Mutating a nanobody against a Bacillales OmpR/PhoB-type domain

The starting design is a 124-residue nanobody (VHH) that the model cannot place with confidence on its target, an OmpR/PhoB-type domain-containing protein from Bacillales. All structures and outcomes here come from computation, not from laboratory measurement.

Target sequence, possibly one domain of the protein: MSALLRRRTPKSTIEVDGLLWDEDRFELTYGKHFIKLTPKEFLMVGHLMKNTNKVFTREQLIQLIWGFDSETEGRTIDSHVRNVREKIRQSGFPINDHFITVWGMGYKWIHEME

Starting nanobody: QVQLQESGGGLVQAGGSLRLSCTVSGRVSRHYAIGWFRQAAGKGREFVAAMTSGGDNSYHTDSVKGRFTISKDSAKNTMYLQMNSLKPEDTAVYYCAHLREPTFDIRESDVDNWGQGTQVTVSS

Residues are numbered sequentially along each chain, not by an antibody scheme. Each mutant is built on the best design so far, the incumbent, and compared with it.

1. A50I leaves predicted binding essentially unchanged. The larger hydrophobic side chain in CDR2 does not give the nanobody a reliable pose, and the starting design remains the incumbent.

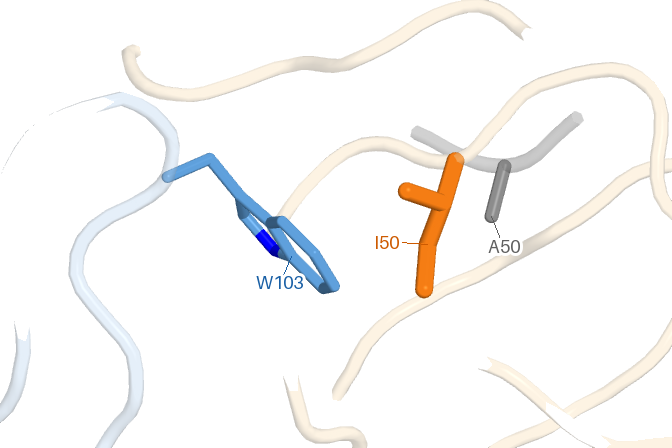
A50I, with the old side chain in gray, the new one in orange and target Trp103 in blue. These views use one predicted model apiece and draw its polar contacts as dashes; only those that persist from model to model count as bonds in the text.

2. T103D is predicted to bind more weakly and is dropped. It puts a negative charge in CDR3, but neither version docks convincingly, so contacts cannot explain the loss.

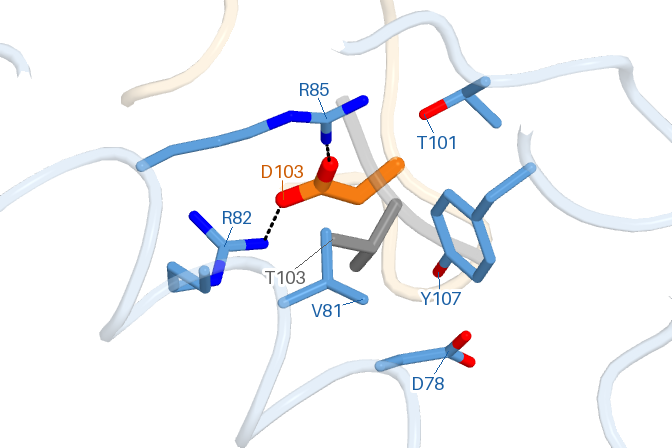
T103D, with target residues including Asp78, Arg82 and Arg85.

3. S58A/F104E performs about like the incumbent in silico and is not kept. CDR2 loses a hydroxyl and CDR3 trades an aromatic ring for a carboxylate, with the placement still uncertain.

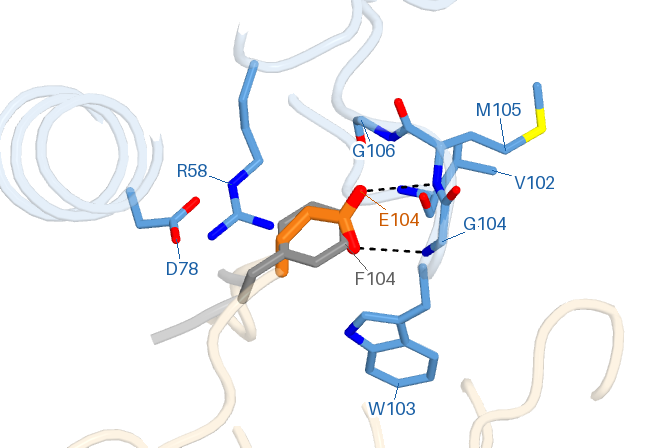
F104E, with target residues including Arg58, Asp78 and Trp103.

4. With T103Y/R107Q, predicted affinity decreases. CDR3 gains a bulky ring and loses a positive charge, and there is no dependable pose to suggest which matters.

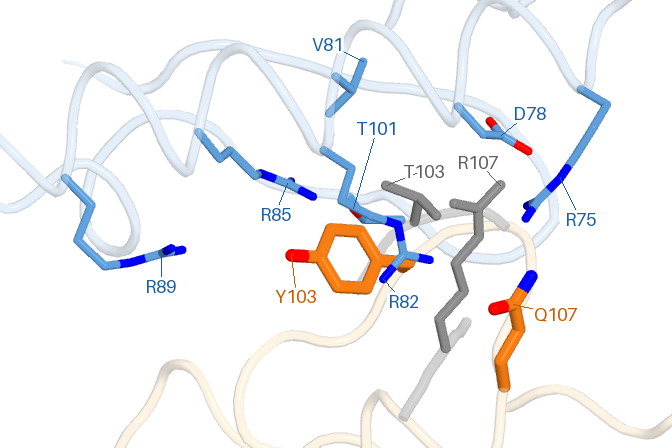
T103Y/R107Q, with target residues including Asp78, Arg82 and Arg85.

5. N57W/R107D underperforms in silico. It combines a large indole in CDR2 with a charge reversal in CDR3, and the binding mode stays unresolved. Both mutants lacking binder Arg107 have fared worse, though each carries a second mutation.

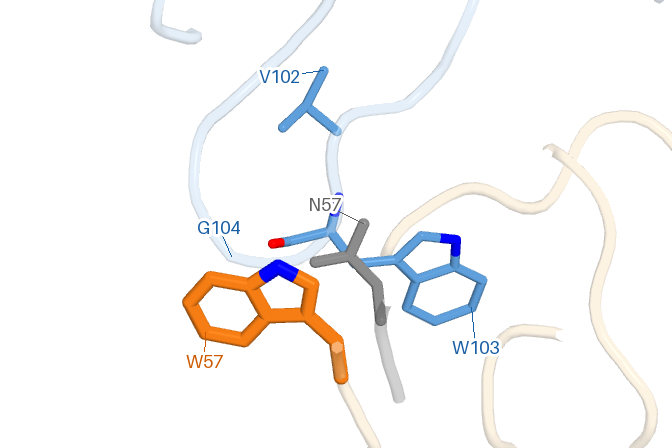
N57W, with target Val102, Trp103 and Gly104.

6. R100W/I106Q is less likely to bind, by the model. Within CDR3, a charged residue becomes aromatic and a hydrophobic one becomes polar. No trustworthy interface emerges to show why this hurts.

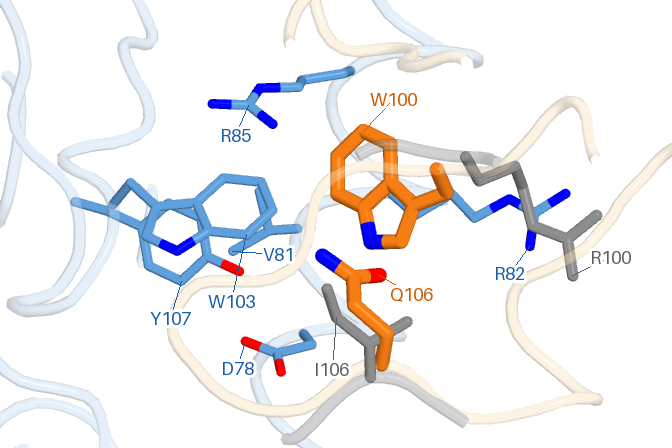
R100W/I106Q, with the old binder laid onto the new pose and target residues including Arg82, Arg85 and Trp103.

7. Predicted binding is reduced for S58Y/T103D. Adding a CDR2 tyrosine does not rescue the aspartate already tried alone, and the nanobody still has no settled position.

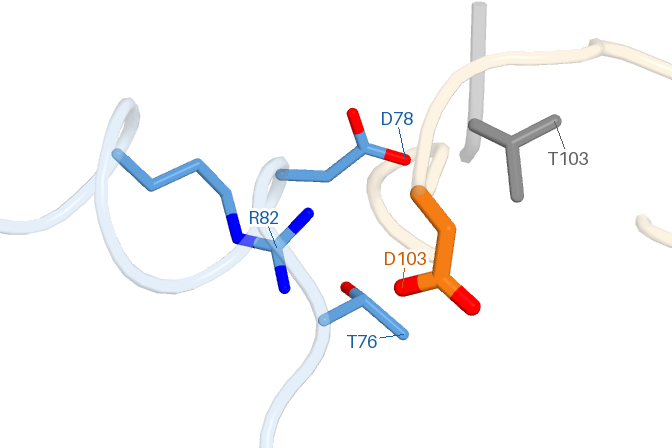
T103D, with the old binder laid onto the new pose beside target Thr76, Asp78 and Arg82.

8. S29E makes no appreciable difference to predicted affinity. An extra acid in CDR1 leaves the docking ambiguous, so the starting design stays in place.

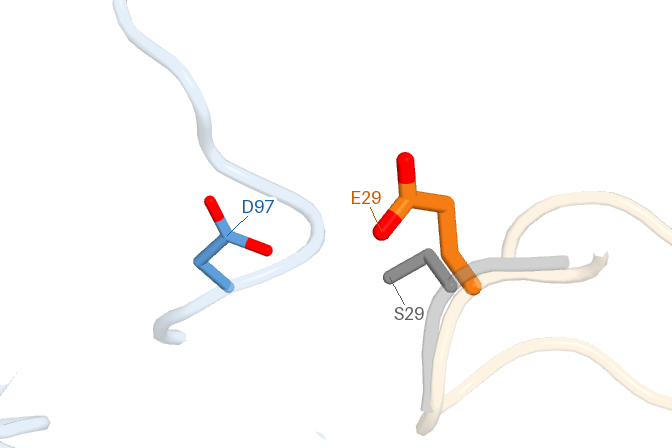
S29E, with target Asp97.

9. E101A is predicted to bind more tightly and becomes the incumbent. The nanobody now adopts a well-defined pose, with the backbone of CDR3 Ala101 hydrogen bonding to target Arg85. Glutamate might seem the natural partner for an arginine, but this bond needs no side chain. A plausible reading is that glutamate is too long, or too costly to strip of water, for the loop to sit this close.

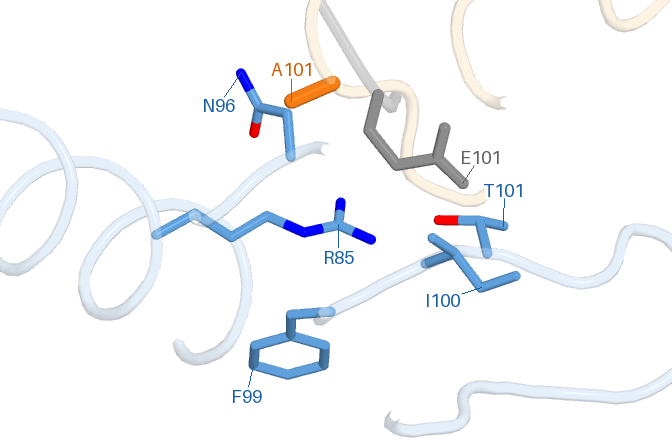
E101A, with target residues including Arg85, Asn96 and Thr101.

10. A33R sharply reduces predicted binding. In the incumbent, CDR1 Ala33 rests against target Trp103, whereas with arginine the pose becomes uncertain. A long, charged side chain probably cannot fit where a methyl group meets the indole.

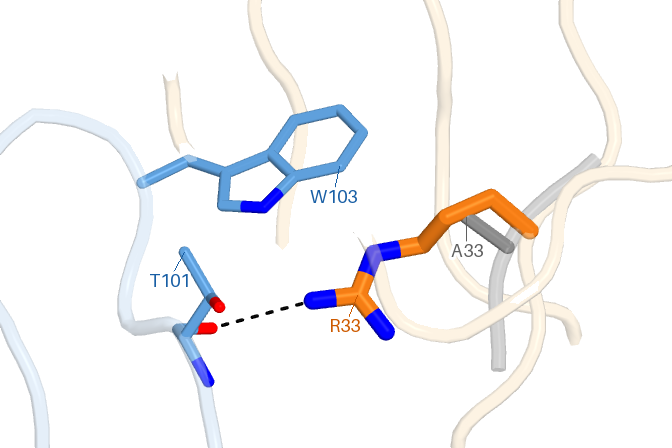
A33R, with target Thr101 and Trp103.

11. A50I/D105E outperforms the incumbent in silico, and both mutations are carried forward. Binder Ile50 touches target Trp103 as alanine did, but offers more hydrophobic surface. In CDR3, Asp105 lay against target Asp78 and made a backbone hydrogen bond to target Arg82. Glu105 instead makes its backbone bond to Asp78, at the price of bringing two negative charges close.

Elsewhere, binder His31 picks up target Asp97, binder Phe104 exchanges target Thr101 for Met105, and binder Tyr32 loses its hydrogen bond and packing with target Asn96. A50I alone was neutral, but in a design without a defined pose, so the credit cannot be divided.

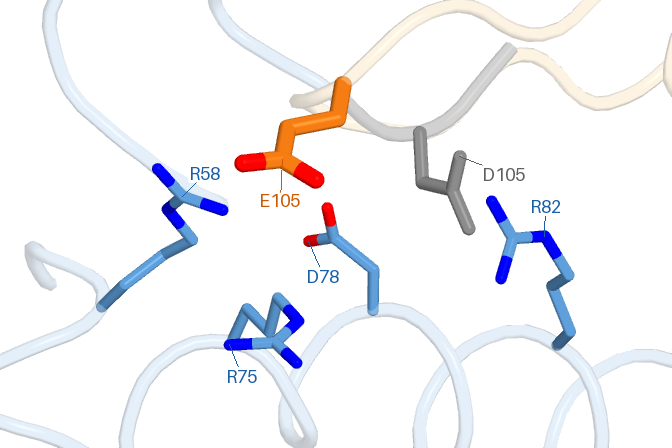
D105E, with target Arg58, Arg75, Asp78 and Arg82.

12. Predicted affinity falls steeply with N57F/T103D, and the model loses confidence in the pose. Binder Asn57 had lain against target Val102 and Trp103 and hydrogen bonded to the Trp103 backbone, which a phenylalanine side chain cannot do. Binder Thr103 had contacted target Asp78 and Arg82, hydrogen bonding to Arg82 and, through its backbone, to Trp103. An aspartate there may be repelled by Asp78, although either mutation could be responsible.

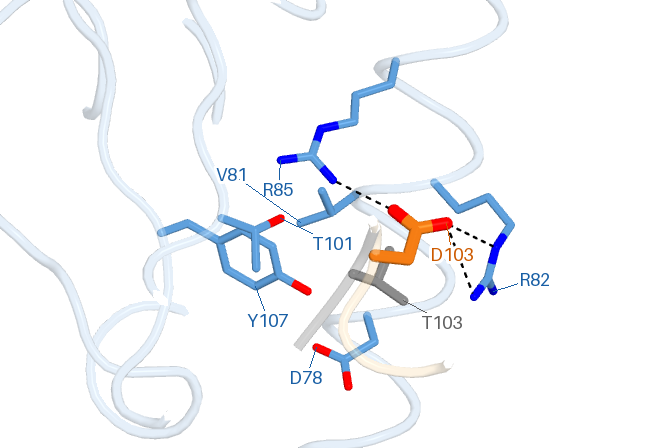
T103D, with target residues including Asp78, Val81 and Arg82.

13. A33M is much less likely to bind, by the model. Alanine's contact with target Trp103 again gives way to an unresolved complex. Since uncharged methionine fails as arginine does, size is the likelier problem at binder position 33.

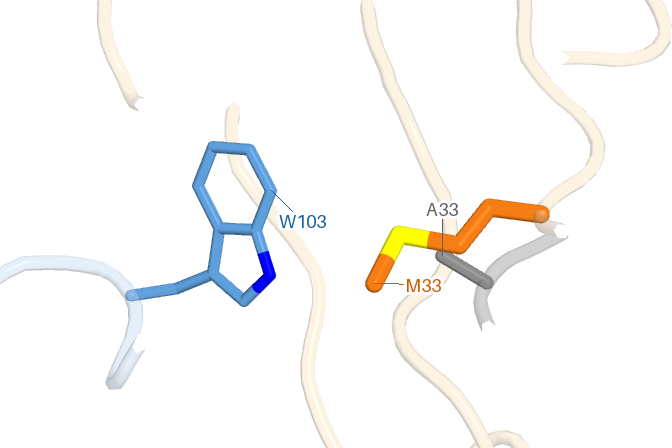
A33M, with target Trp103.

14. F104H/R107D is predicted to bind far more weakly, with no reliable docking. Binder Phe104 had touched target Arg58 and the stretch from Trp103 to Tyr107, with a backbone hydrogen bond to Tyr107. Histidine is more polar and may suit that surface poorly. Binder Arg107 had leaned on target Arg82 despite their like charges, as arginines can. Reversing that charge looks attractive on paper, but this pair gives it no support and isolates neither mutation.

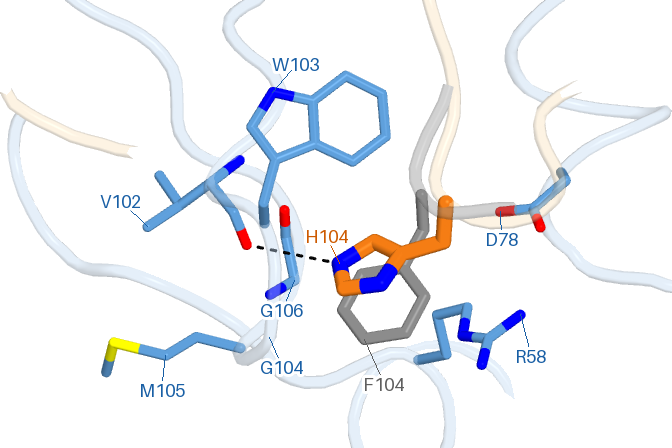
F104H, with target residues including Arg58, Trp103 and Met105.

15. With F104L, predicted affinity increases greatly, making this the new incumbent. Leucine keeps the contacts with target Arg58, Trp103, Gly106 and Tyr107 and the backbone bond to Tyr107, while giving up Gly104 and Met105 and reaching Thr101. Next door, binder Thr103 gains target Val81 and Tyr107, though binder His31 loses target Ile110. The smaller, branched hydrophobe seems to let CDR3 seat better than the flat ring does.

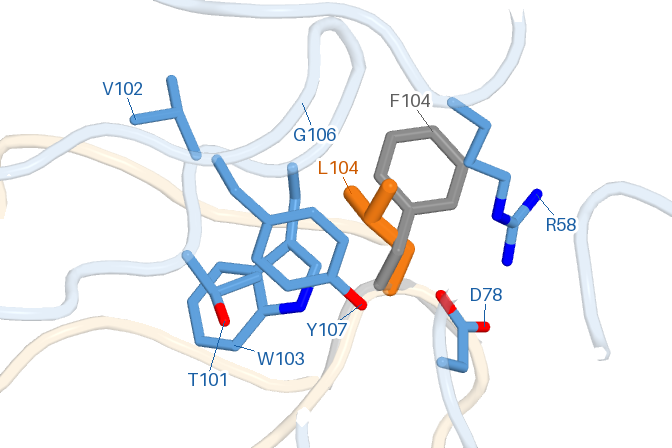
F104L, with target residues including Arg58, Thr101, Trp103 and Tyr107.

16. V28I leaves predicted binding about the same and is not adopted. Neither side chain at this CDR1 position makes lasting contact with the target. The indirect shifts may cancel out: binder Ser29 gains a hydrogen bond to target Asp97 and binder His31 regains target Ile110, while binder Thr103 loses target Val81 and binder Asp110 loses its salt bridge to target Arg82.

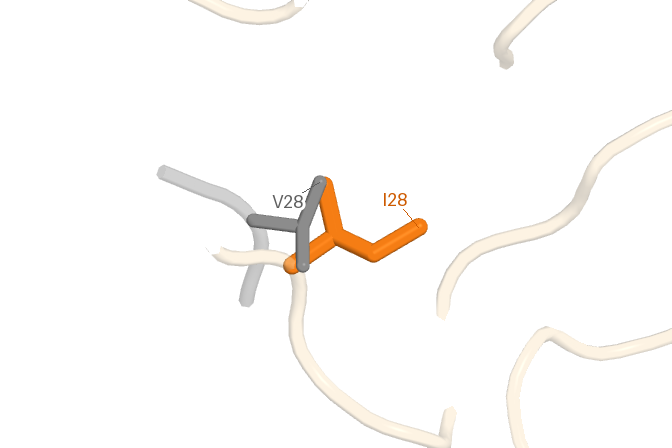
V28I, with no target residue near enough to draw.

17. T103S/L104A underperforms badly in silico, and the pose is no longer dependable. Both mutations trim central CDR3 side chains. Serine keeps a hydroxyl but lacks the methyl of the threonine that sat among target Asp78, Val81, Arg82 and Tyr107. Alanine removes most of the leucine that met target Arg58, Trp103 and their neighbors. Lost packing is the likely cause, though each mutation's share is unknown.

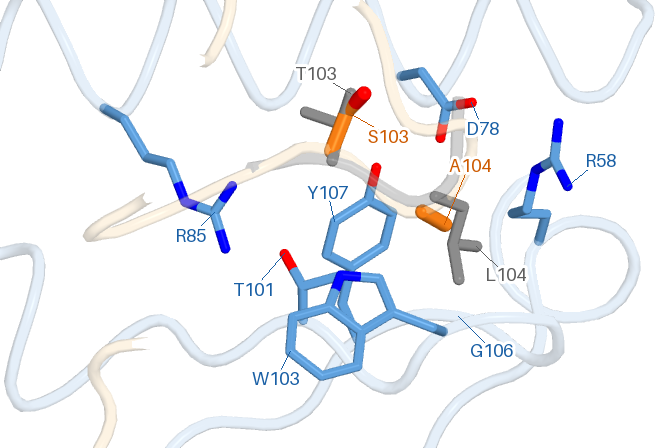
T103S/L104A, with target residues including Arg58, Asp78, Trp103 and Tyr107.

18. Y32E/A101S improves predicted binding, and both mutations are kept. Binder Ala101 offered only a backbone bond to target Arg85, whereas Ser101 hydrogen bonds to both Arg85 and Asn96. CDR1 position 32 has no persistent target contact before or after, and binder Thr103 slips off target Val81. A still-small side chain with an added hydroxyl is a tempting explanation, but an indirect contribution from Glu32 cannot be excluded.

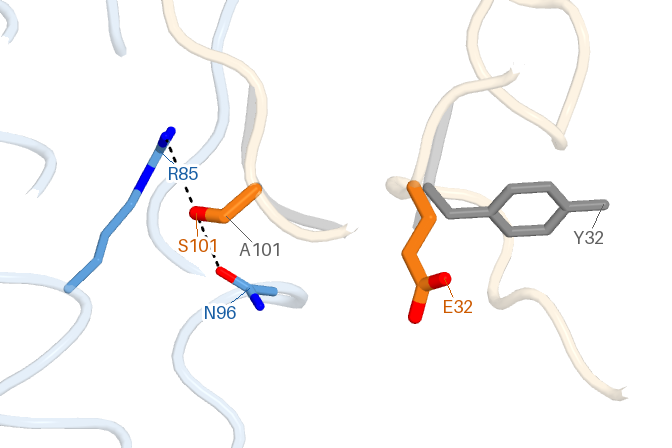
Y32E/A101S, with target Arg85 and Asn96.

The best design overall is mutant 18, which carries Y32E/A50I/E101S/F104L/D105E relative to the start. It has a confidently modelled interface and is predicted to bind far more tightly than the starting nanobody.

Final sequence: QVQLQESGGGLVQAGGSLRLSCTVSGRVSRHEAIGWFRQAAGKGREFVAIMTSGGDNSYHTDSVKGRFTISKDSAKNTMYLQMNSLKPEDTAVYYCAHLRSPTLEIRESDVDNWGQGTQVTVSS

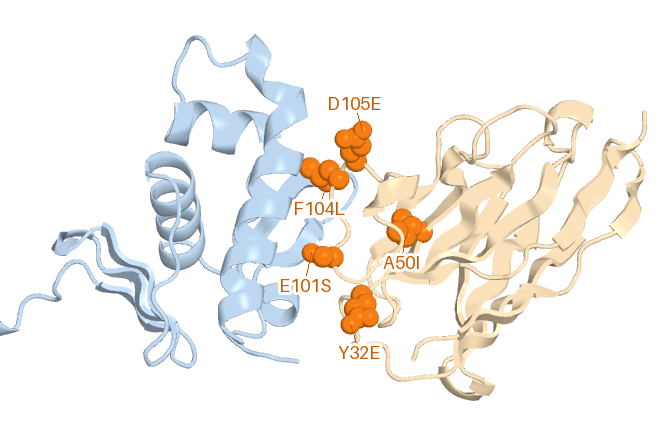
The whole final complex, with the target in pale blue, the binder in pale orange and the side chains that differ from the start as orange spheres.

The predictions favor a binder that surrounds target Trp103, a loop residue contacted by binder Ala33, Ile50, Thr52, Asn57, Tyr59, Pro102, Leu104 and Ile106. Position 33 appears to need a very small side chain, position 50 accepts a branched hydrophobe, and asparagine at 57 supplies a hydrogen bond to the target backbone. At 104, leucine is strongly preferred to phenylalanine.

Along the target's charged helical face, the model favors a close-fitting CDR3. That means a small residue at binder position 101 near target Arg85 and Asn96, with the Pro102 backbone bonding to target Arg85 and Thr101, and a threonine at binder 103 to both pack and hydrogen bond at target Arg82. In the final complex, binder Glu105 and Asp110 also form salt bridges with Arg82, while binder His31 lies against target Asp97 and Ile100.

On the binder, the predictions argue against long side chains at 33, glutamate at 101 and aspartate at 103. More tentatively, because the evidence comes from paired mutations, they also disfavor aromatics at 57, shrinking 103 and 104 together, and replacing Arg107 merely because it sits near another positive charge.